Mutating a minibinder against an Actinomycetes ASCH domain-containing protein

The target is an ASCH domain-containing protein from Actinomycetes.

Target sequence: MSARPTAMPVRAHEMGIYKRYFDLIATGRKTTEIRVNDASRKKIKEGSLIRFRCQGDEVLTRVTRVARYANFDEMFDHESVASVNPLATREEQVNNIRQIYPPEREALGVVAIGIQLVDPPRTI

Starting binder: MSEEDKKVIEEFEKLKKKFEDKLKAGNIPEAEKGRKKIRKLYKKNSKLFLKNDKLYEKFVSVFAQ

Modelled complex:
């Protein structure tokens, strides 16, 4: 006899994101999110839910993959540049992310999070 | 928290509000100018942002990719 799960809802990690990148996630063009691997990011595992928010809009994603690296250069040696942002080169992406995270934050390690839309729009 | 820190947080919230209003209005050029102002404030006050997790997450959300 299998036990039913408790009534506790599955919790989603909440993340704010800029409009440009929100739109890329919502249309399936961005399938990899990248962050410094701080305490909050360490809690993200395969199967976790992430709710991305922008201006009162939201999109729900499921984590399909989590890969951790020593820094963003190593990460982009292994991760698809286009999967993170198909509209920017590797150099542009690294430069942008390092404007957010100084060296002491990057030294914590970085994480690439594979994401898939939950209940994407139907294609007829 | 120092008075200087409080003034920086107030300025950030003001800039963030203006940025969000421009973005909601569809005024992308002005929203991008707002992002540049926020980045400048962050660079000038990075110790405050990096030690205040709530403030830093708000900053990251303006730029995160």
């Amino acid at each position: 006899m299998s036990a039913r799960p408790t009534a506790m809802p599955v919790r989603a990690h909440e993340m704010g994101i800029y409009k440009r990148y929100f739109d890329l996630i919502a249309t399936g063009r961005k399938t990899t999110e990248i962050r410094v691997n701080d305490a909050s990011r360490k809690k993200i595992k395969e199967g976790s839910l992430i709710r991305f928010r922008c201006q009162g809009d939201e999109v729900l994603t499921r984590v399909t993959r989590v890969a951790r690296y020593a820094n963003f250069d190593e990460m982009f040696d292994h991760e698809s540049v286009a999967s993170v942002n198909p509209l920017a080169t590797r150099e542009e992406q690294v430069n942008n992310i390092r404007q957010i995270y100084p060296p002491e934050r990057e030294a914590l390690g970085v994480v690439a999070i594979g994401i898939q839309l939950v209940d994407p729009p139907r294609t007829i | 928290m120092s008075e200087e820190d409080k003034k920086v947080i107030e300025e950030f919230e003001k800039l963030k509000k203006k940025f969000e209003d421009k973005l909601k209005a569809g005024n992308i050029p002005e929203a991008e100018k707002g992002r540049k102002k926020i980045r400048k404030l962050y660079k000038k006050n990075s110790k405050l942002f990096l030690k205040n997790d709530k403030l830093y997450e708000k900053f990251v959300s303006v730029f995160a990719q």

All structures and binding effects here are computed predictions, untested by experiment.

1. Q: Binder L23, in helix 1, rests against target Y18, K19 and Q55. Is L23E predicted to favor or disfavor binding? A: Neither, so the starting design remains the baseline. The glutamate keeps the Y18 and K19 contacts and hydrogen-bonds to Q55, apparently an even trade for leucine's hydrophobic packing.

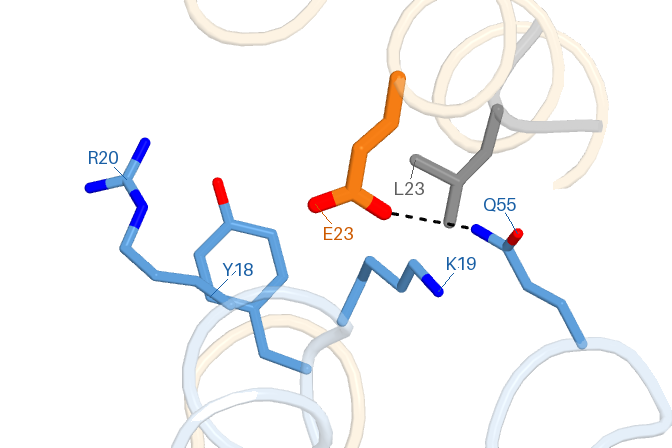
L23E near target Y18, K19, R20 and Q55, with the old side chain gray, the new one orange and target residues blue. These views use one predicted model apiece and draw its polar contacts as dashes; only those that persist from model to model count as bonds in the text.

2. Q: Binder Y42, in helix 2, hydrogen-bonds to the backbone of target I100. Can Y42F out-bind the baseline in the model? A: Yes, and it becomes the new baseline. The ring gives up that bond and settles against target P102, while binder L50 picks up target E104. A fully nonpolar ring probably suits the proline's surface better.

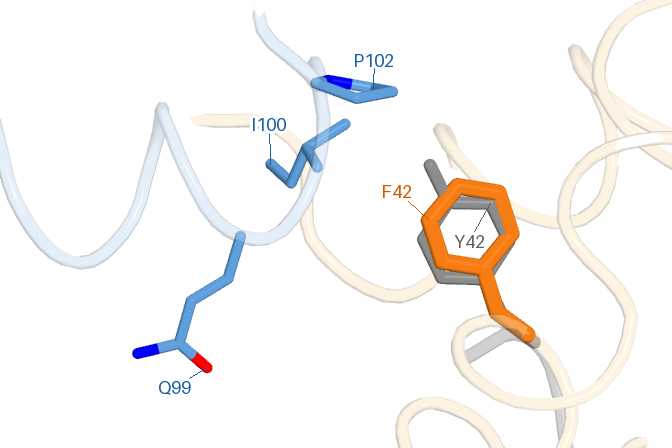
Y42F near target Q99, I100 and P102.

3. Q: The binder's last residue, Q65, touches target Y21 and hydrogen-bonds through its backbone to target K30. Would ordering Q65V give me a better binder? A: No, a far worse one is predicted, with no reliable placement on the target. Valine's branched shape may fit poorly here, but the contacts don't establish a cause.

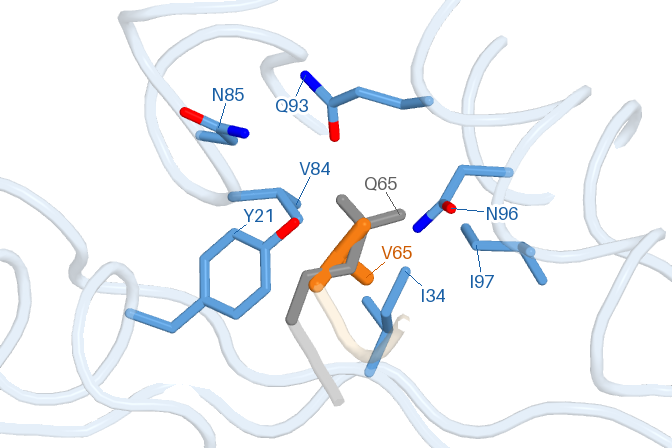
Q65V near target Y21, I34, N96 and I97.

4. Q: Binder Y56, in helix 3, hydrogen-bonds to the target's I100 backbone and lies against its Y101 and R105. Binder A64, in the tail, grazes target G16, I17, Y18, Y21, R35 and I100. If Y56K/A64V were built, would it beat the baseline? A: Probably not; it is expected to fall far short. No convincing complex forms in the model. Lysine sacrifices the ring and valine may crowd the tail, but their effects can't be separated.

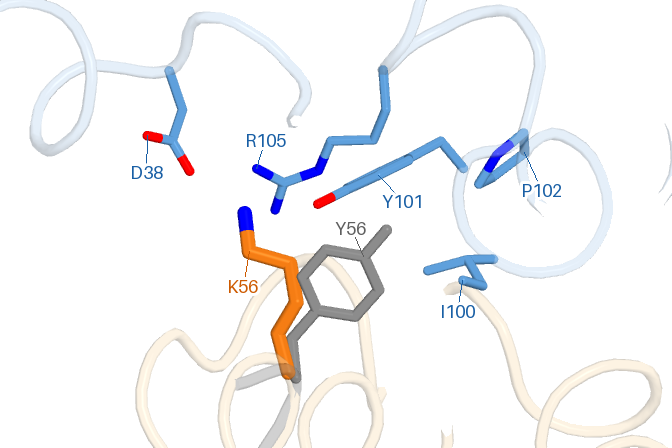
Y56K near target I100, Y101 and R105, with the variant overlaid on the baseline's pose.

5. Q: Binder I38, in helix 2, makes no consistent contact with the target. Is I38F neutral for binding? A: No, it is predicted to be detrimental. The phenylalanine doesn't engage the target either, and binder Q65 gains a touch on target I34. These contacts don't explain the loss, though the ring might disturb the binder's own packing.

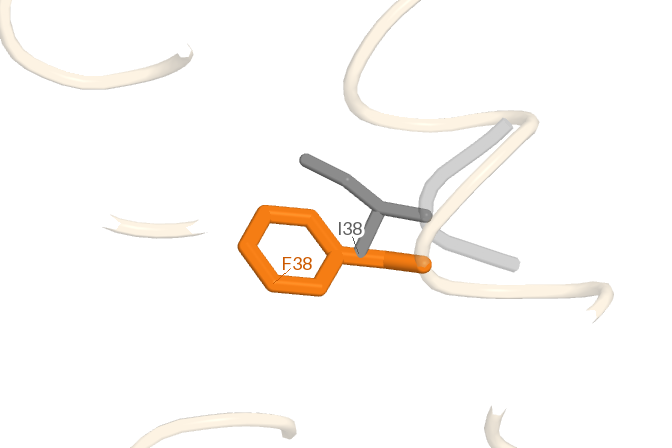
I38F, with no target residue close enough to draw.

6. Q: Binder E32, in helix 2, leans on and hydrogen-bonds to target Y18, and forms a salt bridge with target R20. Is E32P harmful or helpful to the complex? A: Very harmful, by prediction, leaving the binding arrangement uncertain. Proline can make neither polar interaction and probably distorts the helix too.

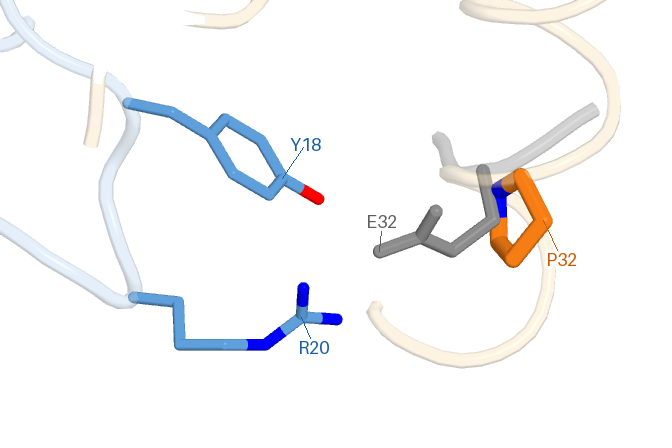
E32P near target Y18 and R20, overlaid on the baseline's pose.

7. Q: Binder R35, in helix 2, lies against target Y18, close to the like charge of target R20. Does R35Y favor or disfavor binding? A: It strongly disfavors predicted binding, and the model can't place the binder with confidence. Removing the repulsion evidently isn't enough; arginine's long, flexible chain may fit along Y18 in a way a rigid ring can't.

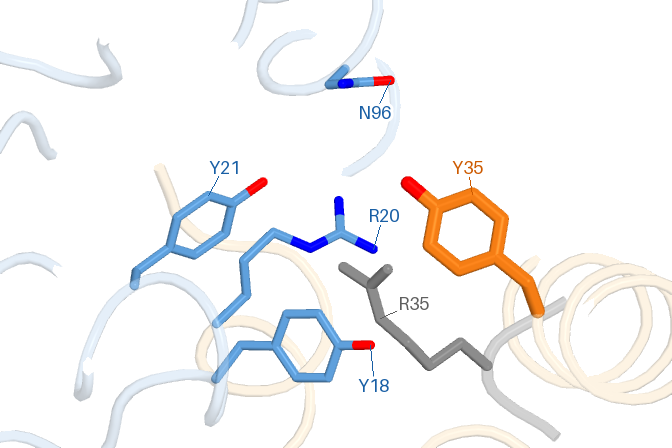
R35Y near target Y18, R20, Y21 and N96.

8. Q: Binder L23 still sits against target Y18, K19 and Q55. Can L23F out-bind the baseline? A: No, it is predicted to fall far short, with no dependable docking. Since glutamate was tolerated here, the ring's bulk or shape seems the likelier problem than any need for leucine itself.

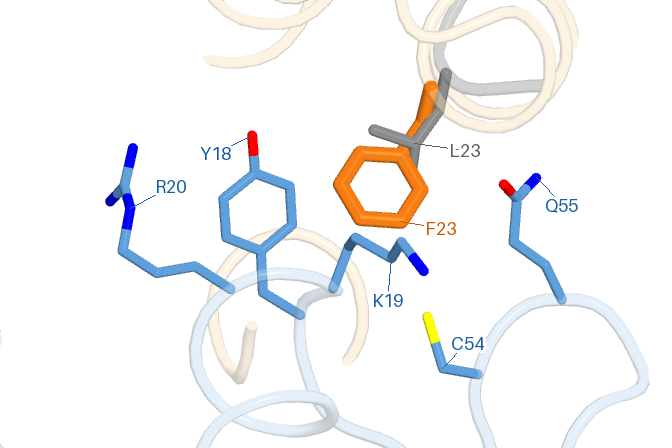
L23F near target Y18, K19 and Q55, overlaid on the baseline's pose.

9. Q: Binder E32 holds target Y18 and R20. Binder L50, in helix 2, touches target P102, E104 and R105, with a backbone hydrogen bond to R105. Would ordering E32N/L50M get me a better binder? A: No, the prediction is far worse, and the complex is poorly defined. Asparagine is shorter and can't form the salt bridge, but methionine could share the blame.

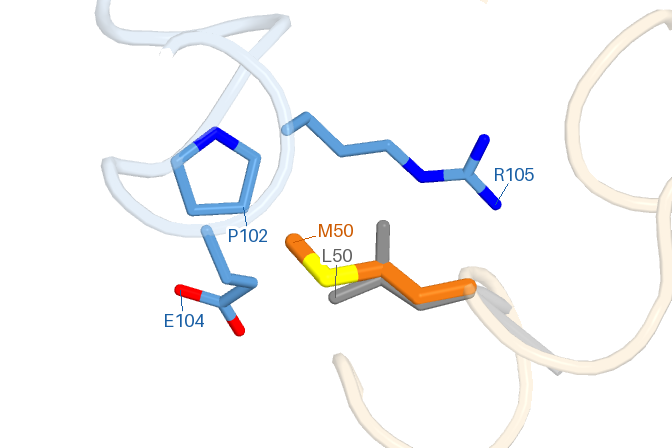
L50M near target P102, E104 and R105, with the variant overlaid on the baseline's pose.

10. Q: Binder Y56 meets target Y101 and R105 and hydrogen-bonds to the I100 backbone. Assuming Y56F were built, would it beat the baseline? A: Probably not; it is expected to trail badly, without a trustworthy bound structure. Only the hydroxyl is removed, which suggests its hydrogen bond is an anchor. The same swap helped at binder position 42, so each tyrosine needs judging in its own setting.

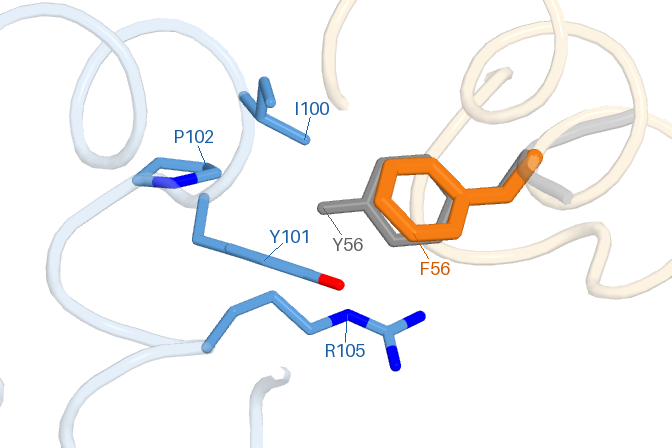
Y56F near target I100, Y101 and R105, overlaid on the baseline's pose.

11. Q: Binder R39, in helix 2, touches and hydrogen-bonds to target Q99, while binder Q65 contacts target Y21 and K30. Is R39L/Q65P a neutral change? A: No, it is predicted to be highly beneficial and becomes the baseline. L39 still rests on Q99, without the hydrogen bond, and P65 nestles against target Y21, I34 and I97. The backbone bonds from binder position 65 to K30 and from binder L50 to target R105 disappear. Proline's compact ring may fit this hydrophobic patch as valine could not, though neither mutation can be credited alone.

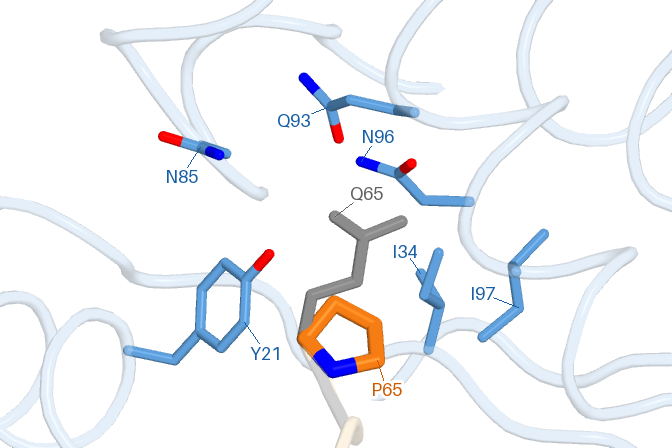
Q65P near target Y21, I34 and I97.

12. Q: Binder R35 remains on target Y18, near target R20. Is R35T harmful or helpful? A: Harmful, the model says. Threonine still touches Y18 and removes the charge clash, but binder L23 loses Y18, and binder A64 trades target I17 for target R35. Binder L50 regains its backbone bond. As with tyrosine, losing arginine's shape seems to cost more than charge relief returns.

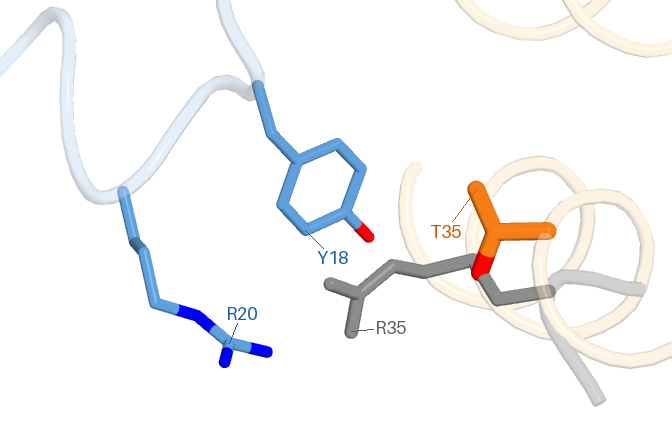
R35T near target Y18 and R20.

13. Q: Binder Y56 bonds to the target's I100 backbone and contacts its Y101 and R105. Would Y56R favor or disfavor binding? A: It is predicted to disfavor it heavily, and no clear binding mode emerges. Arginine can donate hydrogen bonds, but probably not with tyrosine's geometry, and it brings a positive charge near R105.

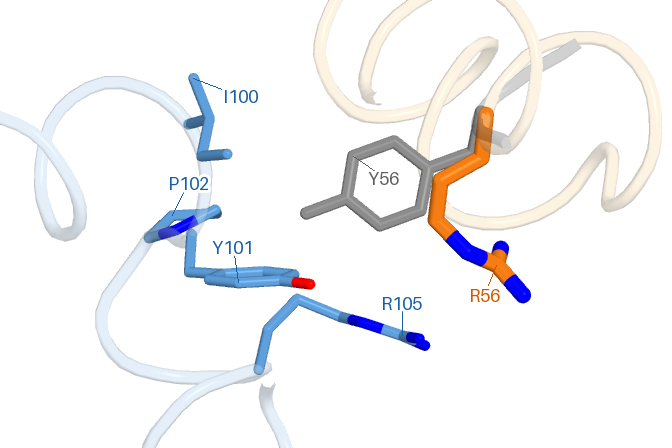
Y56R near target I100, Y101 and R105, overlaid on the baseline's pose.

14. Q: Binder F63, in helix 3, presses on target I100. Can F63Q out-bind the baseline? A: Yes, by prediction, so it is carried forward. Glutamine keeps the I100 contact, while binder E20 and K43 gain packing on target Q55 and Q99, respectively. Binder L23 loses target Y18, and binder E57 loses its salt bridge to target R41. A slimmer side chain may let the binder reseat, though the contacts offer no clear explanation.

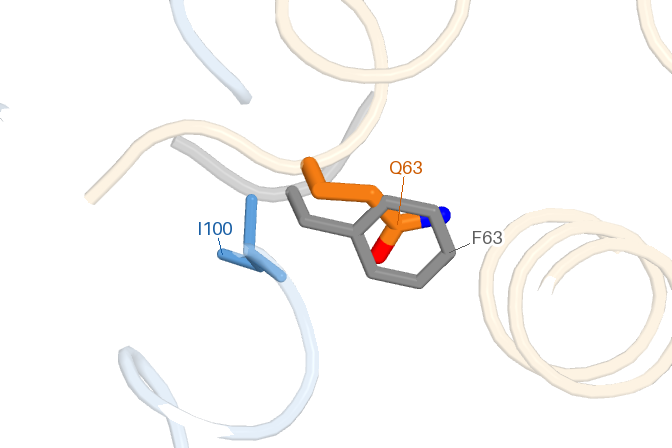
F63Q beside target I100.

15. Q: Binder E32 hydrogen-bonds to target Y18 and pairs with target R20. Would ordering E32K give me a better binder? A: No, a worse one is expected. Both interactions go, and lysine puts a positive charge near R20. Binder R35 is no longer close to R20 and binder E57 regains target R41, but this apparently doesn't compensate.

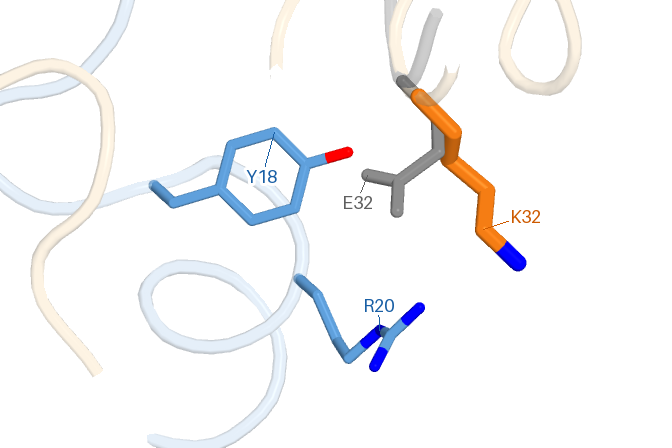
E32K near target Y18 and R20.

16. Q: With binder E32 still linking target Y18 and R20, would E32V beat the baseline if built? A: Probably not; it is expected to fall far short. Valine only brushes those residues, although binder E57 again recovers target R41. It fares worse than lysine, so charge alone can't explain this position; valine's poor helix propensity may add to the lost bonds.

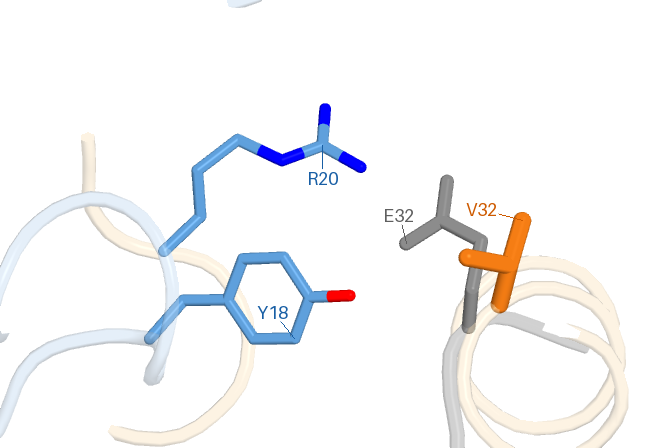
E32V near target Y18 and R20.

17. Q: Is E32S, replacing the same binder glutamate that bonds to target Y18 and R20, neutral for binding? A: No, it is predicted to be detrimental. Serine just grazes Y18. Polarity alone seems insufficient without glutamate's reach and negative charge.

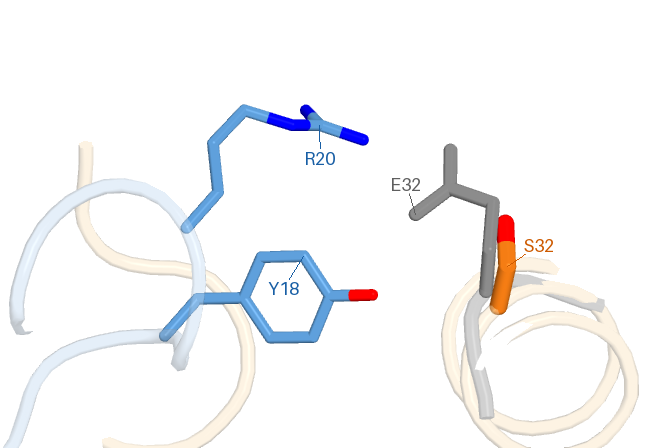
E32S near target Y18 and R20.

18. Q: Binder Y56 keeps its contacts with target I100, Y101 and R105. On the baseline that now includes F63Q, is Y56R harmful or helpful? A: Again very harmful in the model, with the binder's placement unresolved. The likely cause is unchanged: arginine can't reproduce the ring and its positioned hydroxyl.

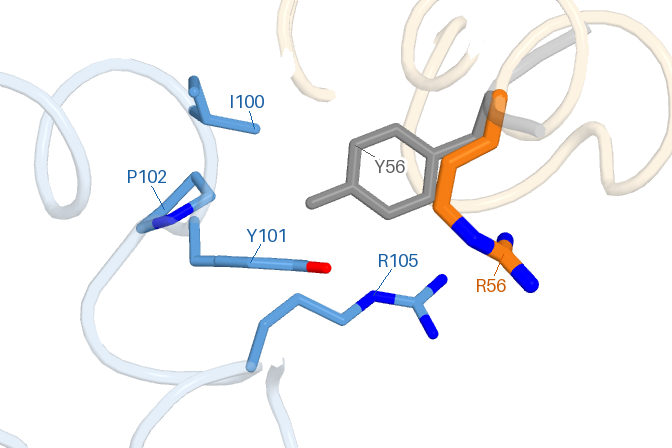
Y56R near target I100, Y101 and R105, overlaid on the pose of the baseline carrying F63Q.

19. Q: Binder E32 engages target Y18 and R20, and binder L50 touches target P102 and E104 and both touches and bonds to R105. Does E32W/L50F favor or disfavor binding? A: It sharply disfavors predicted binding, yielding no credible complex. Losing the glutamate could be enough, given the single mutations there, so phenylalanine's own effect is unknown.

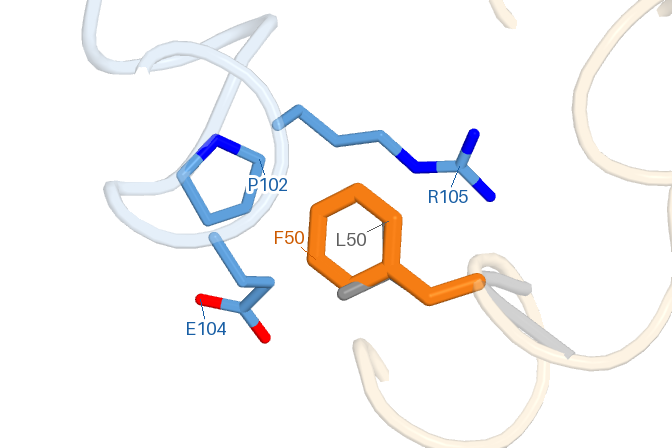
L50F near target P102, E104 and R105, with the variant overlaid on the baseline's pose.

The best design is candidate 14, carrying R39L/Y42F/F63Q/Q65P. It is predicted to bind far better than the starting binder, with a confidently modeled interface.

Final binder: MSEEDKKVIEEFEKLKKKFEDKLKAGNIPEAEKGRKKILKLFKKNSKLFLKNDKLYEKFVSVQAP

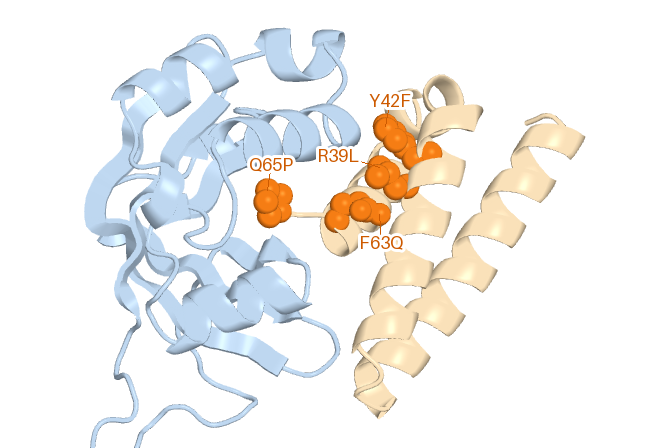
The final complex, with the target pale blue, the binder pale orange and the side chains changed from the start shown as orange spheres.

So what does this target want? Around target Y18 and R20, the predictions favor glutamate at binder position 32 and arginine at 35, despite the neighboring like charge. Nearby, binder F19 also rests on Y18, and position 23 accepts leucine or glutamate but not phenylalanine.

Along the target stretch from Q99 to R105, they favor tyrosine at binder position 56, with its hydroxyl intact, phenylalanine at 42 against P102, and glutamine at 63 against I100. Binder K43, L50, F59 and V60 also line this surface, though none was mutated alone. Proline at binder position 65, against target Y21, I34 and I97, is favored together with leucine at 39, against target Q99.

The predictions argue against giving up binder E32, R35 or Y56, against valine at 65, and against adding aromatic bulk at 23 or 38.